Q: A lone tryptophan sits in a helix of the target, a DUF732 domain-containing protein from Gordonia jinhuaensis. The binder is a 70-residue minibinder.

Target sequence: MDDFFVSALRTEHLTFGDEATMVAAGKAVCSGLSNGKSSDEVEEGMRQASGLDPEDASKVVKWSLTVYCTSEMPHYYGLG

Starting binder: KKKKKKKKSSTIEKEQLKELVKEAKKDPKKRKALLKQISKFLKFADNKGSDNEELKEQKEVFKEAKKELE

Here is the predicted structure of the unmutated complex.
Amino acid sequence: MDDFFVSALRTEHLTFGDEATMVAAGKAVCSGLSNGKSSDEVEEGMRQASGLDPEDASKVVKWSLTVYCTSEMPHYYGLG
Amino acid sequence: KKKKKKKKSSTIEKEQLKELVKEAKKDPKKRKALLKQISKFLKFADNKGSDNEELKEQKEVFKEAKKELE
């Protein structure tokens, strides 16, 4: 899954740092949501970790959800 | 003393995703955004092939969701 995640980011020109940095940032989105962080908080964390602009950082967050924690997608998209 | 069943990853995600899809169909912006991300996932997963069983399961879950959103 890590290789898939990095390859997806590379294809969309969303890369930052090295592969370990990108994977760690993506997994931090999932652990942040699991620990009760809001969508806004995990988006900010990704902006800080990646250095990407808000739009691109948001795309990385969405990839992180779909690759690592589909179960957190309802939380992120504001279901309920 | 009874035990709750431990949930398996793919089955739980499928049911949770169904609820997200149902809610997204009520809001055109959420529907479009969710469909876009799912379509990107499936396209890229098809290109990478099926080297990973987790990826194969995730792909099937998202295929169902995509059909519901279309």

How do the two meet?

A: The binder's second helix lies against that tryptophan, Trp63, and the target's Phe4 and Thr66. Its first helix reaches the target's Pro74, Tyr77 and Leu79, and its third touches Met1, Thr70 and Met73. All structures and binding effects here come from computation rather than measurement. Each trial is compared with the baseline, the best design up to that point.

Q: Is Q37F tolerated without loss of affinity?

A: No, predicted affinity falls sharply. The binder's Gln37, in the second helix, rests against the target's Lys62 and Thr66. With phenylalanine there, no reliable binding arrangement emerges. A rigid, greasy ring may be a poor substitute for a flexible amide beside these polar residues.

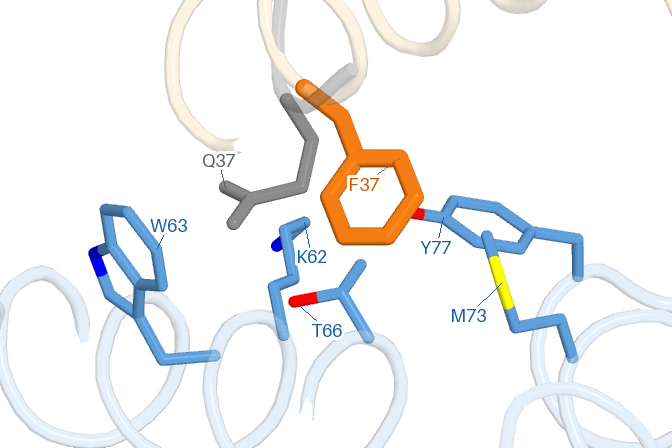
Q37F laid onto the earlier design's pose near the target's Lys62, Trp63 and Thr66, with the old side chain gray, the new one orange and target residues blue. Here and below, any dashes link polar atoms that lie close in one sampled model; a bond that most other predictions lack is treated as absent in the text.

Q: Any binding penalty from Q37L?

A: Yes, a penalty is predicted. The binder settles into a different position, where Leu37 leaves the target's Lys62 and meets Met1, Phe4, Thr66 and Val67. Leucine is close to glutamine in size, so the missing polarity may be what matters.

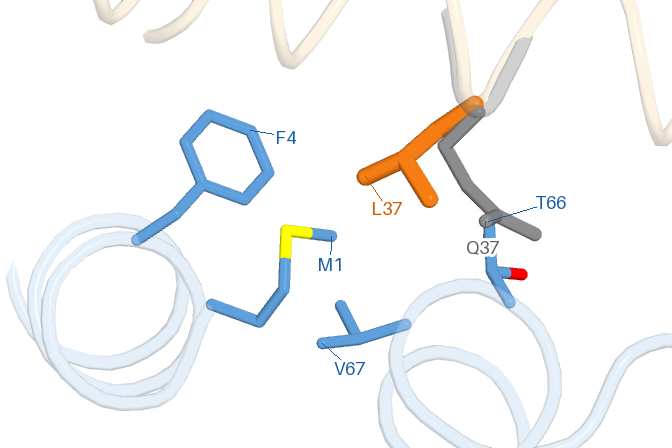
Q37L with the old binder laid onto the new pose, beside the target's Met1, Phe4, Thr66 and Val67.

Q: Does E23M strengthen the binder's hold on the target?

A: No, modelled binding stays roughly where it was. Position 23, in the binder's first helix, leans on the target's Leu79 as either glutamate or methionine. The binder's Phe44 also picks up Trp63, but with no net benefit, and the swap is dropped.

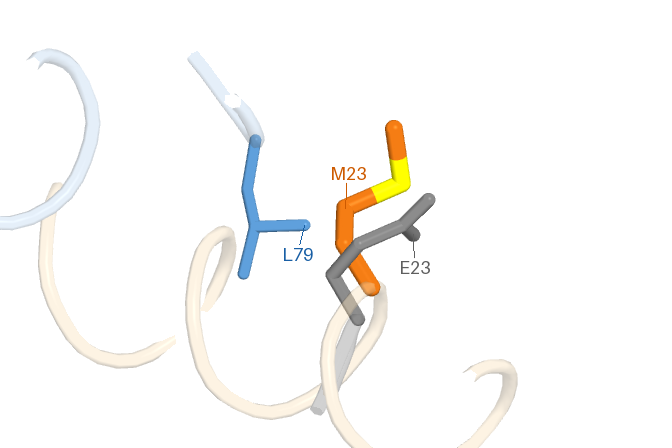
E23M beside the target's Leu79.

Q: Is F41Y predicted to improve on the baseline?

A: No, it is a large step backward. The binder's Phe41, in the second helix, nestles among the target's Phe4, Trp63, Thr66 and Val67, whereas the tyrosine variant cannot be placed with confidence. This largely nonpolar pocket probably lacks the room or a hydrogen-bond partner for the added hydroxyl.

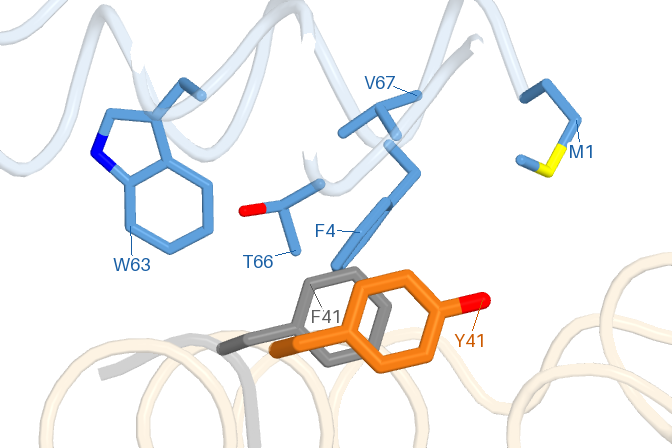
F41Y among the target's Phe4, Trp63, Thr66 and Val67.

Q: Is K40Y affinity-enhancing, affinity-reducing or affinity-neutral?

A: Affinity-reducing, by prediction. The binder's Lys40 forms a salt bridge with the target's Glu12 and lies against Trp63. Tyrosine loses the charge pair and only grazes Trp63. Nearby, the binder's Phe41 slips off Trp63 and Val67, and new contacts from Gln37 to the Lys62 backbone and from Phe44 to Trp63 apparently cannot compensate.

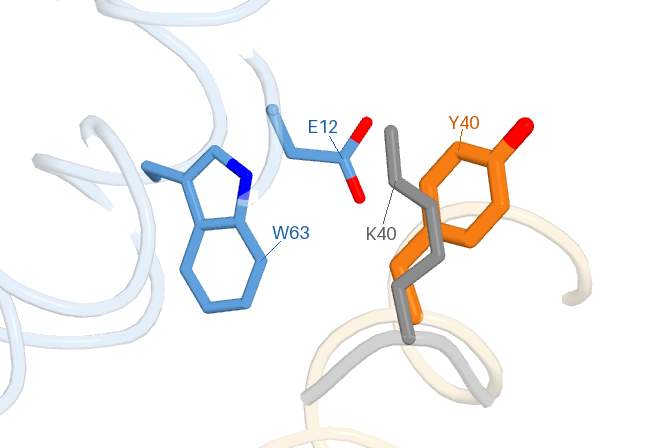
K40Y beside the target's Glu12 and Trp63.

Q: Tell me if F62A compromises binding.

A: Yes, computed binding is compromised. The binder's Phe62, in the third helix, covers the target's Thr66, Thr70 and Met73. With alanine the complex has no dependable arrangement, presumably because a methyl group cannot span the surface that the ring covers.

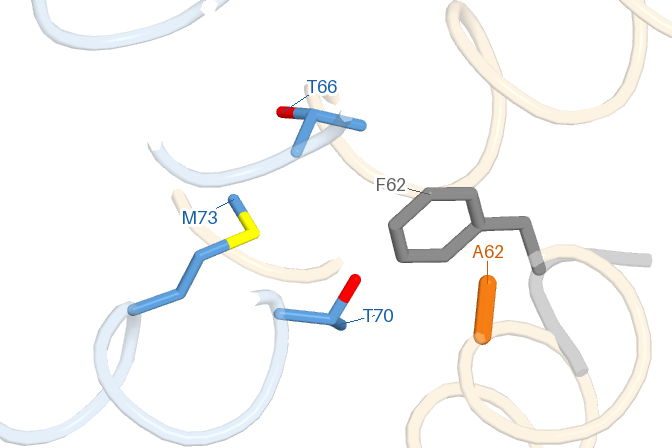
F62A facing the target's Thr66, Thr70 and Met73.

Q: Is L55A tolerated?

A: Yes, with predicted affinity about unchanged. Leu55, in the binder's third helix, touches the target's Met1 and Phe4. Alanine keeps only Phe4, while the binder's Gln37 gains a hydrogen bond to Thr66. Bulk seems dispensable here, but removing it brings no advantage, so leucine stays.

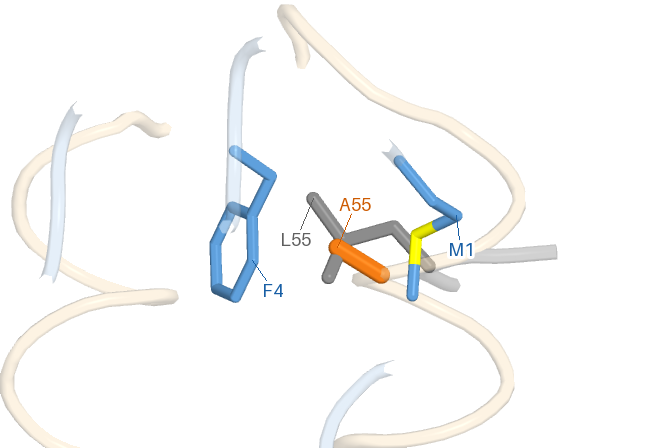
L55A beside the target's Met1 and Phe4.

Q: Is there a penalty for E19M?

A: None is predicted, and no bonus either. Position 19, in the binder's first helix, makes no lasting contact with the target as glutamate or as methionine, so the new nonpolar side chain has little to work with. The baseline stands.

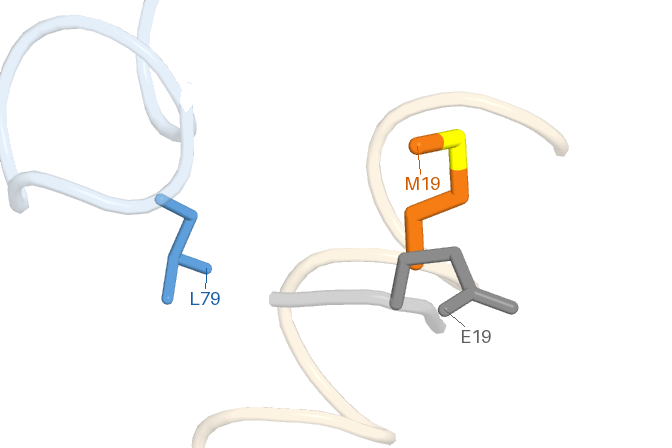
E19M with the target's Leu79.

Q: Does F41L tighten the binder's grip?

A: No, predicted binding gets much weaker. The phenylalanine's fit against the target's Phe4, Trp63, Thr66 and Val67 gives way to an uncertain placement of the whole binder. Leucine is nonpolar too, so greasiness seems insufficient. Taken with the tyrosine result, this suggests that the pocket needs a flat ring with no polar tip.

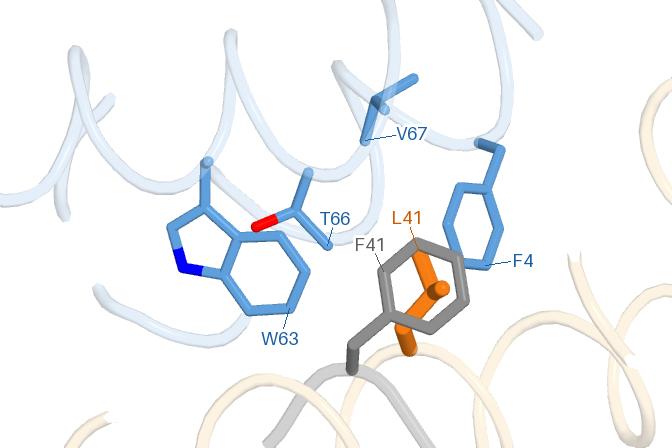
F41L among the target's Phe4, Trp63, Thr66 and Val67.

Q: Would L17K+K40R+E54R be an improvement on the baseline?

A: No, it is predicted to be a step backward. In the baseline binder, Leu17 has no steady contact with the target, Lys40 pairs with Glu12 and touches Trp63, and Glu54 rests on Met1. The variant yields no trustworthy complex. Arg40 preserves a positive charge, whereas Arg54 reverses a negative one and Lys17 adds charge at a nonpolar position, but no single swap can be blamed.

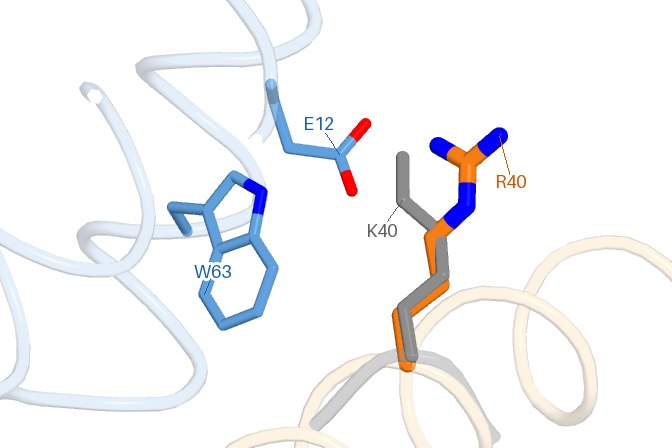
K40R, one of the combined swaps, beside the target's Glu12 and Trp63.

Q: Categorise Q58A by its effect on affinity.

A: It is modelled as affinity-reducing. Gln58, in the binder's third helix, hydrogen-bonds to the backbone of the target's Thr66. Alanine cannot make that bond, and the binder's position becomes uncertain. Either the lost bond or the lost reach could be responsible.

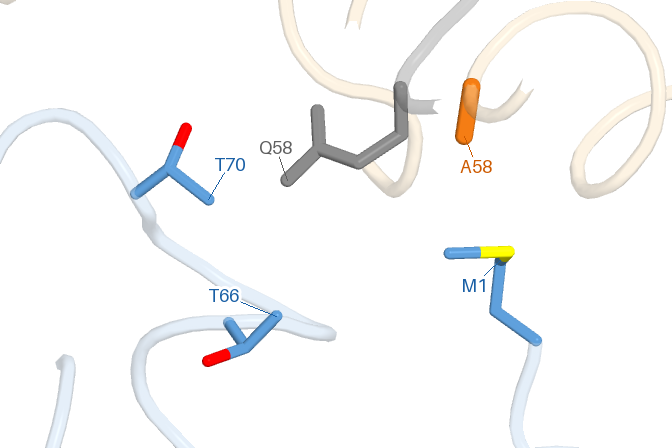
Q58A near the target's Met1, Thr66 and Thr70.

Q: Does E19L compromise binding?

A: No, predicted binding is intact and about the same. Like glutamate and methionine, leucine at the binder's position 19 finds no steady partner on the target. The position appears to lie outside the working interface, and Glu19 stays.

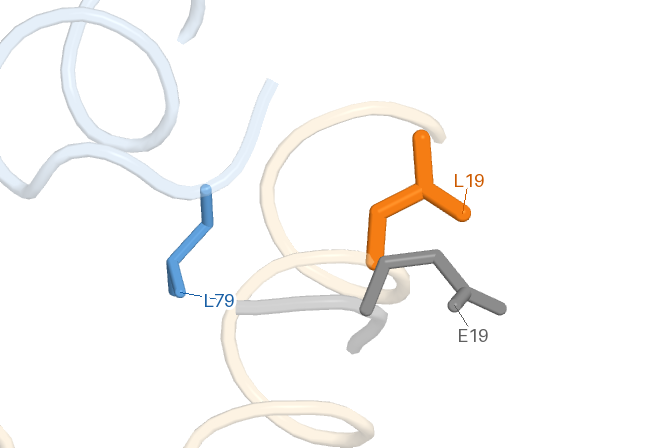
E19L with the target's Leu79.

Q: Is L20V+E23R+Q58L tolerated without loss of affinity?

A: Yes, and predicted affinity even improves, making this the new baseline. In the binder's first helix, Val20 keeps leucine's contacts with the target's Pro74 and Leu79 but gives up Met73 and Tyr77. Arg23 still lies on Leu79 and adds a hydrogen bond to its backbone, a job suited to arginine's long, hydrogen-donating side chain. Leu58 trades the bond to the Thr66 backbone for contact with Thr70, so that bond is not indispensable in this combination.

Elsewhere, the binder's Ser10 gains a hydrogen bond to Ser71, Ala24 meets Leu79 and Gln37 bonds to Thr66, while Leu55 leaves Met1. The credit belongs to the swaps as a group.

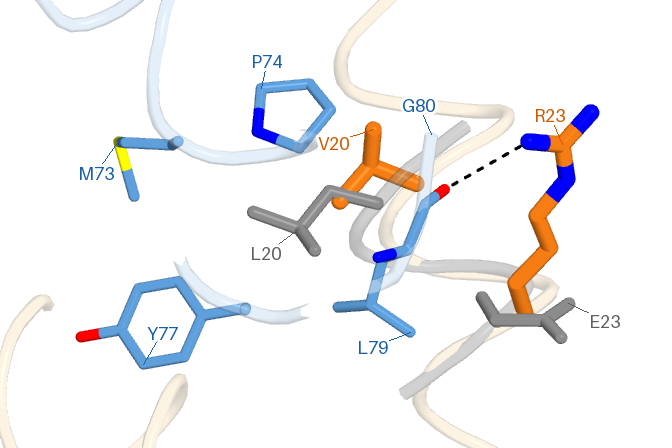
L20V and E23R near the target's Met73, Pro74, Tyr77, Leu79 and Gly80.

Q: Any binding penalty from K48F?

A: None; it brings a predicted bonus and joins the baseline. By this stage Lys48, in the binder's second helix, only brushes the target's Ser7. Phenylalanine lies against Asp3, Phe4 and Ser7, and its broad ring probably puts an underused surface to work. The binder's Lys40 and Phe44 also gain packing with Glu12, and Leu55 regains Met1, although Phe44 leaves Ser7.

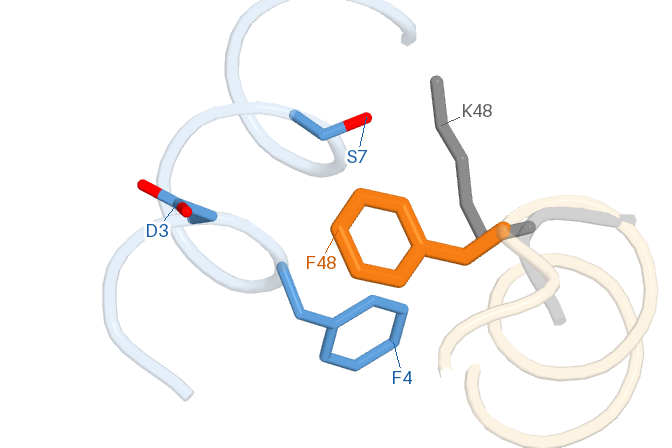
K48F beside the target's Asp3, Phe4 and Ser7.

Q: Does A24V+A33S+F41I strengthen the binder's hold?

A: No, computed binding is far weaker. The binder's position 24 loses the target's Leu79, and position 33 leaves Tyr77 and just skims Lys62. Ile41 retains Trp63 and Thr66 but loses Phe4 and Val67. Although the binder's Gln37 gains Trp63, its Ser10 loop lets go of Tyr68, Cys69 and Thr70. The earlier results at position 41 make isoleucine a suspect, but this trial does not isolate it.

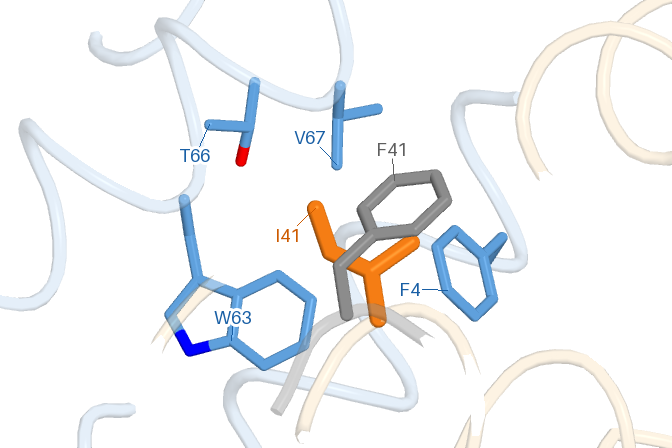
F41I, one of the combined swaps, among the target's Phe4, Trp63, Thr66 and Val67.

Q: Is E54A predicted to improve on the baseline?

A: No, it falls far behind. Position 54, in the binder's third helix, touches the target's Met1 both before and after the swap, so the local contacts do not explain the drop. The visible loss is at the binder's Ser10, which again parts from Tyr68, Cys69 and Thr70.

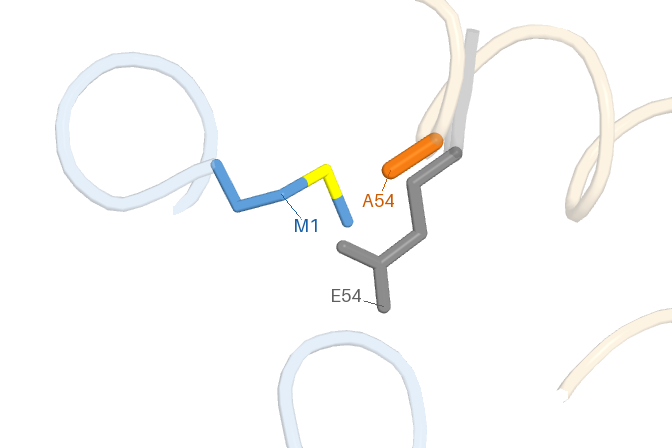
E54A beside the target's Met1.

Q: Does Q37Y enhance affinity, reduce it or leave it alone?

A: It greatly reduces predicted affinity. The binder's Tyr37 keeps the target's Lys62 but loses Thr66, and Ser10 detaches from the same stretch as before. New contacts from the binder's Gln16 to Ser71, Val20 to Met73 and Lys30 to the Tyr77 backbone do not rescue it. With phenylalanine and leucine also faring poorly, the position seems to prefer a slim, polar side chain.

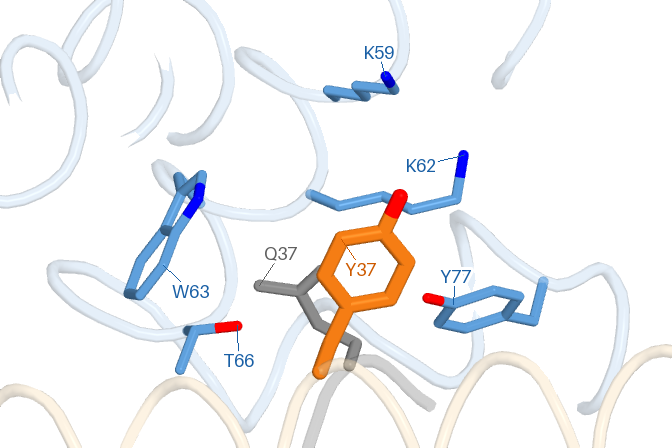
Q37Y near the target's Lys62, Trp63 and Thr66.

Q: Tell me if F44V compromises binding.

A: It doesn't; it strengthens predicted binding and is kept. Phe44, in the binder's second helix, contacts the target's Phe4, Ala8, Thr11, Glu12 and Trp63. Valine keeps all of these except Glu12. The smaller side chain may fit with less crowding or leave Glu12 freer to pair with the binder's Lys40, though the contacts alone do not settle the reason.

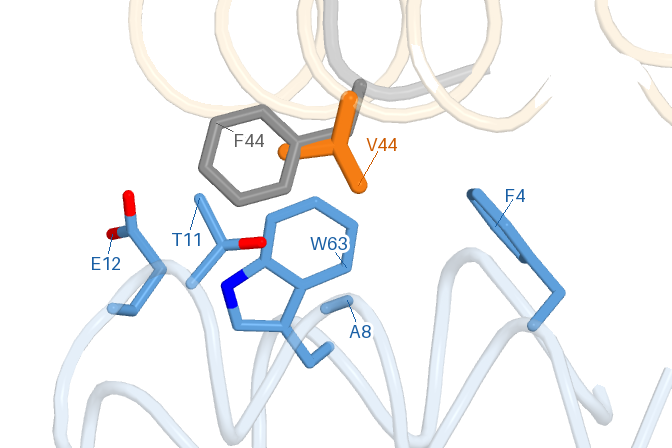
F44V among the target's Phe4, Ala8, Thr11, Glu12 and Trp63.

Q: Which design comes out best overall?

A: The one carrying L20V+E23R+F44V+K48F+Q58L. It is predicted to bind far better than the starting design, with a confidently modelled interface.

Final binder: KKKKKKKKSSTIEKEQLKEVVKRAKKDPKKRKALLKQISKFLKVADNFGSDNEELKELKEVFKEAKKELE

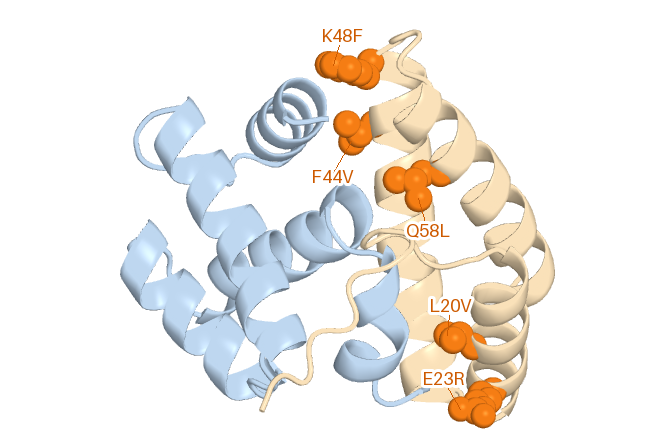
The whole final complex, with the target pale blue, the binder pale orange and the side chains that differ from the start as orange spheres.

Q: What does this target want from a binder?

A: The predictions favor a nonpolar face on the binder's second helix, matched in size to the surface around the target's Phe4 and Trp63. That means phenylalanine at 41, a compact valine at 44 and another phenylalanine at 48. Beside them, they favor a positive lysine at 40 for the target's Glu12 and a flexible, polar glutamine at 37 next to Lys62.

On the third helix, they favor the broad ring of Phe62 over the target's Thr66, Thr70 and Met73, and keeping Glu54, for reasons that remain unclear. Val20, Arg23 and Leu58 are favored as a set, with Val20 on the target's Pro74 and Leu79 and Arg23 bonding to the backbone of Leu79 and Gly80. The binder's Ser10 loop also looks worth preserving, since its hold on the target's Tyr68 to Thr70 disappears in several much poorer variants.

The predictions argue against rings or leucine at the binder's position 37, tyrosine at 40, replacing Phe41, and alanine at 54, 58 or 62. Positions 19 and 55 appear more forgiving, but the swaps tried there offer no predicted gain.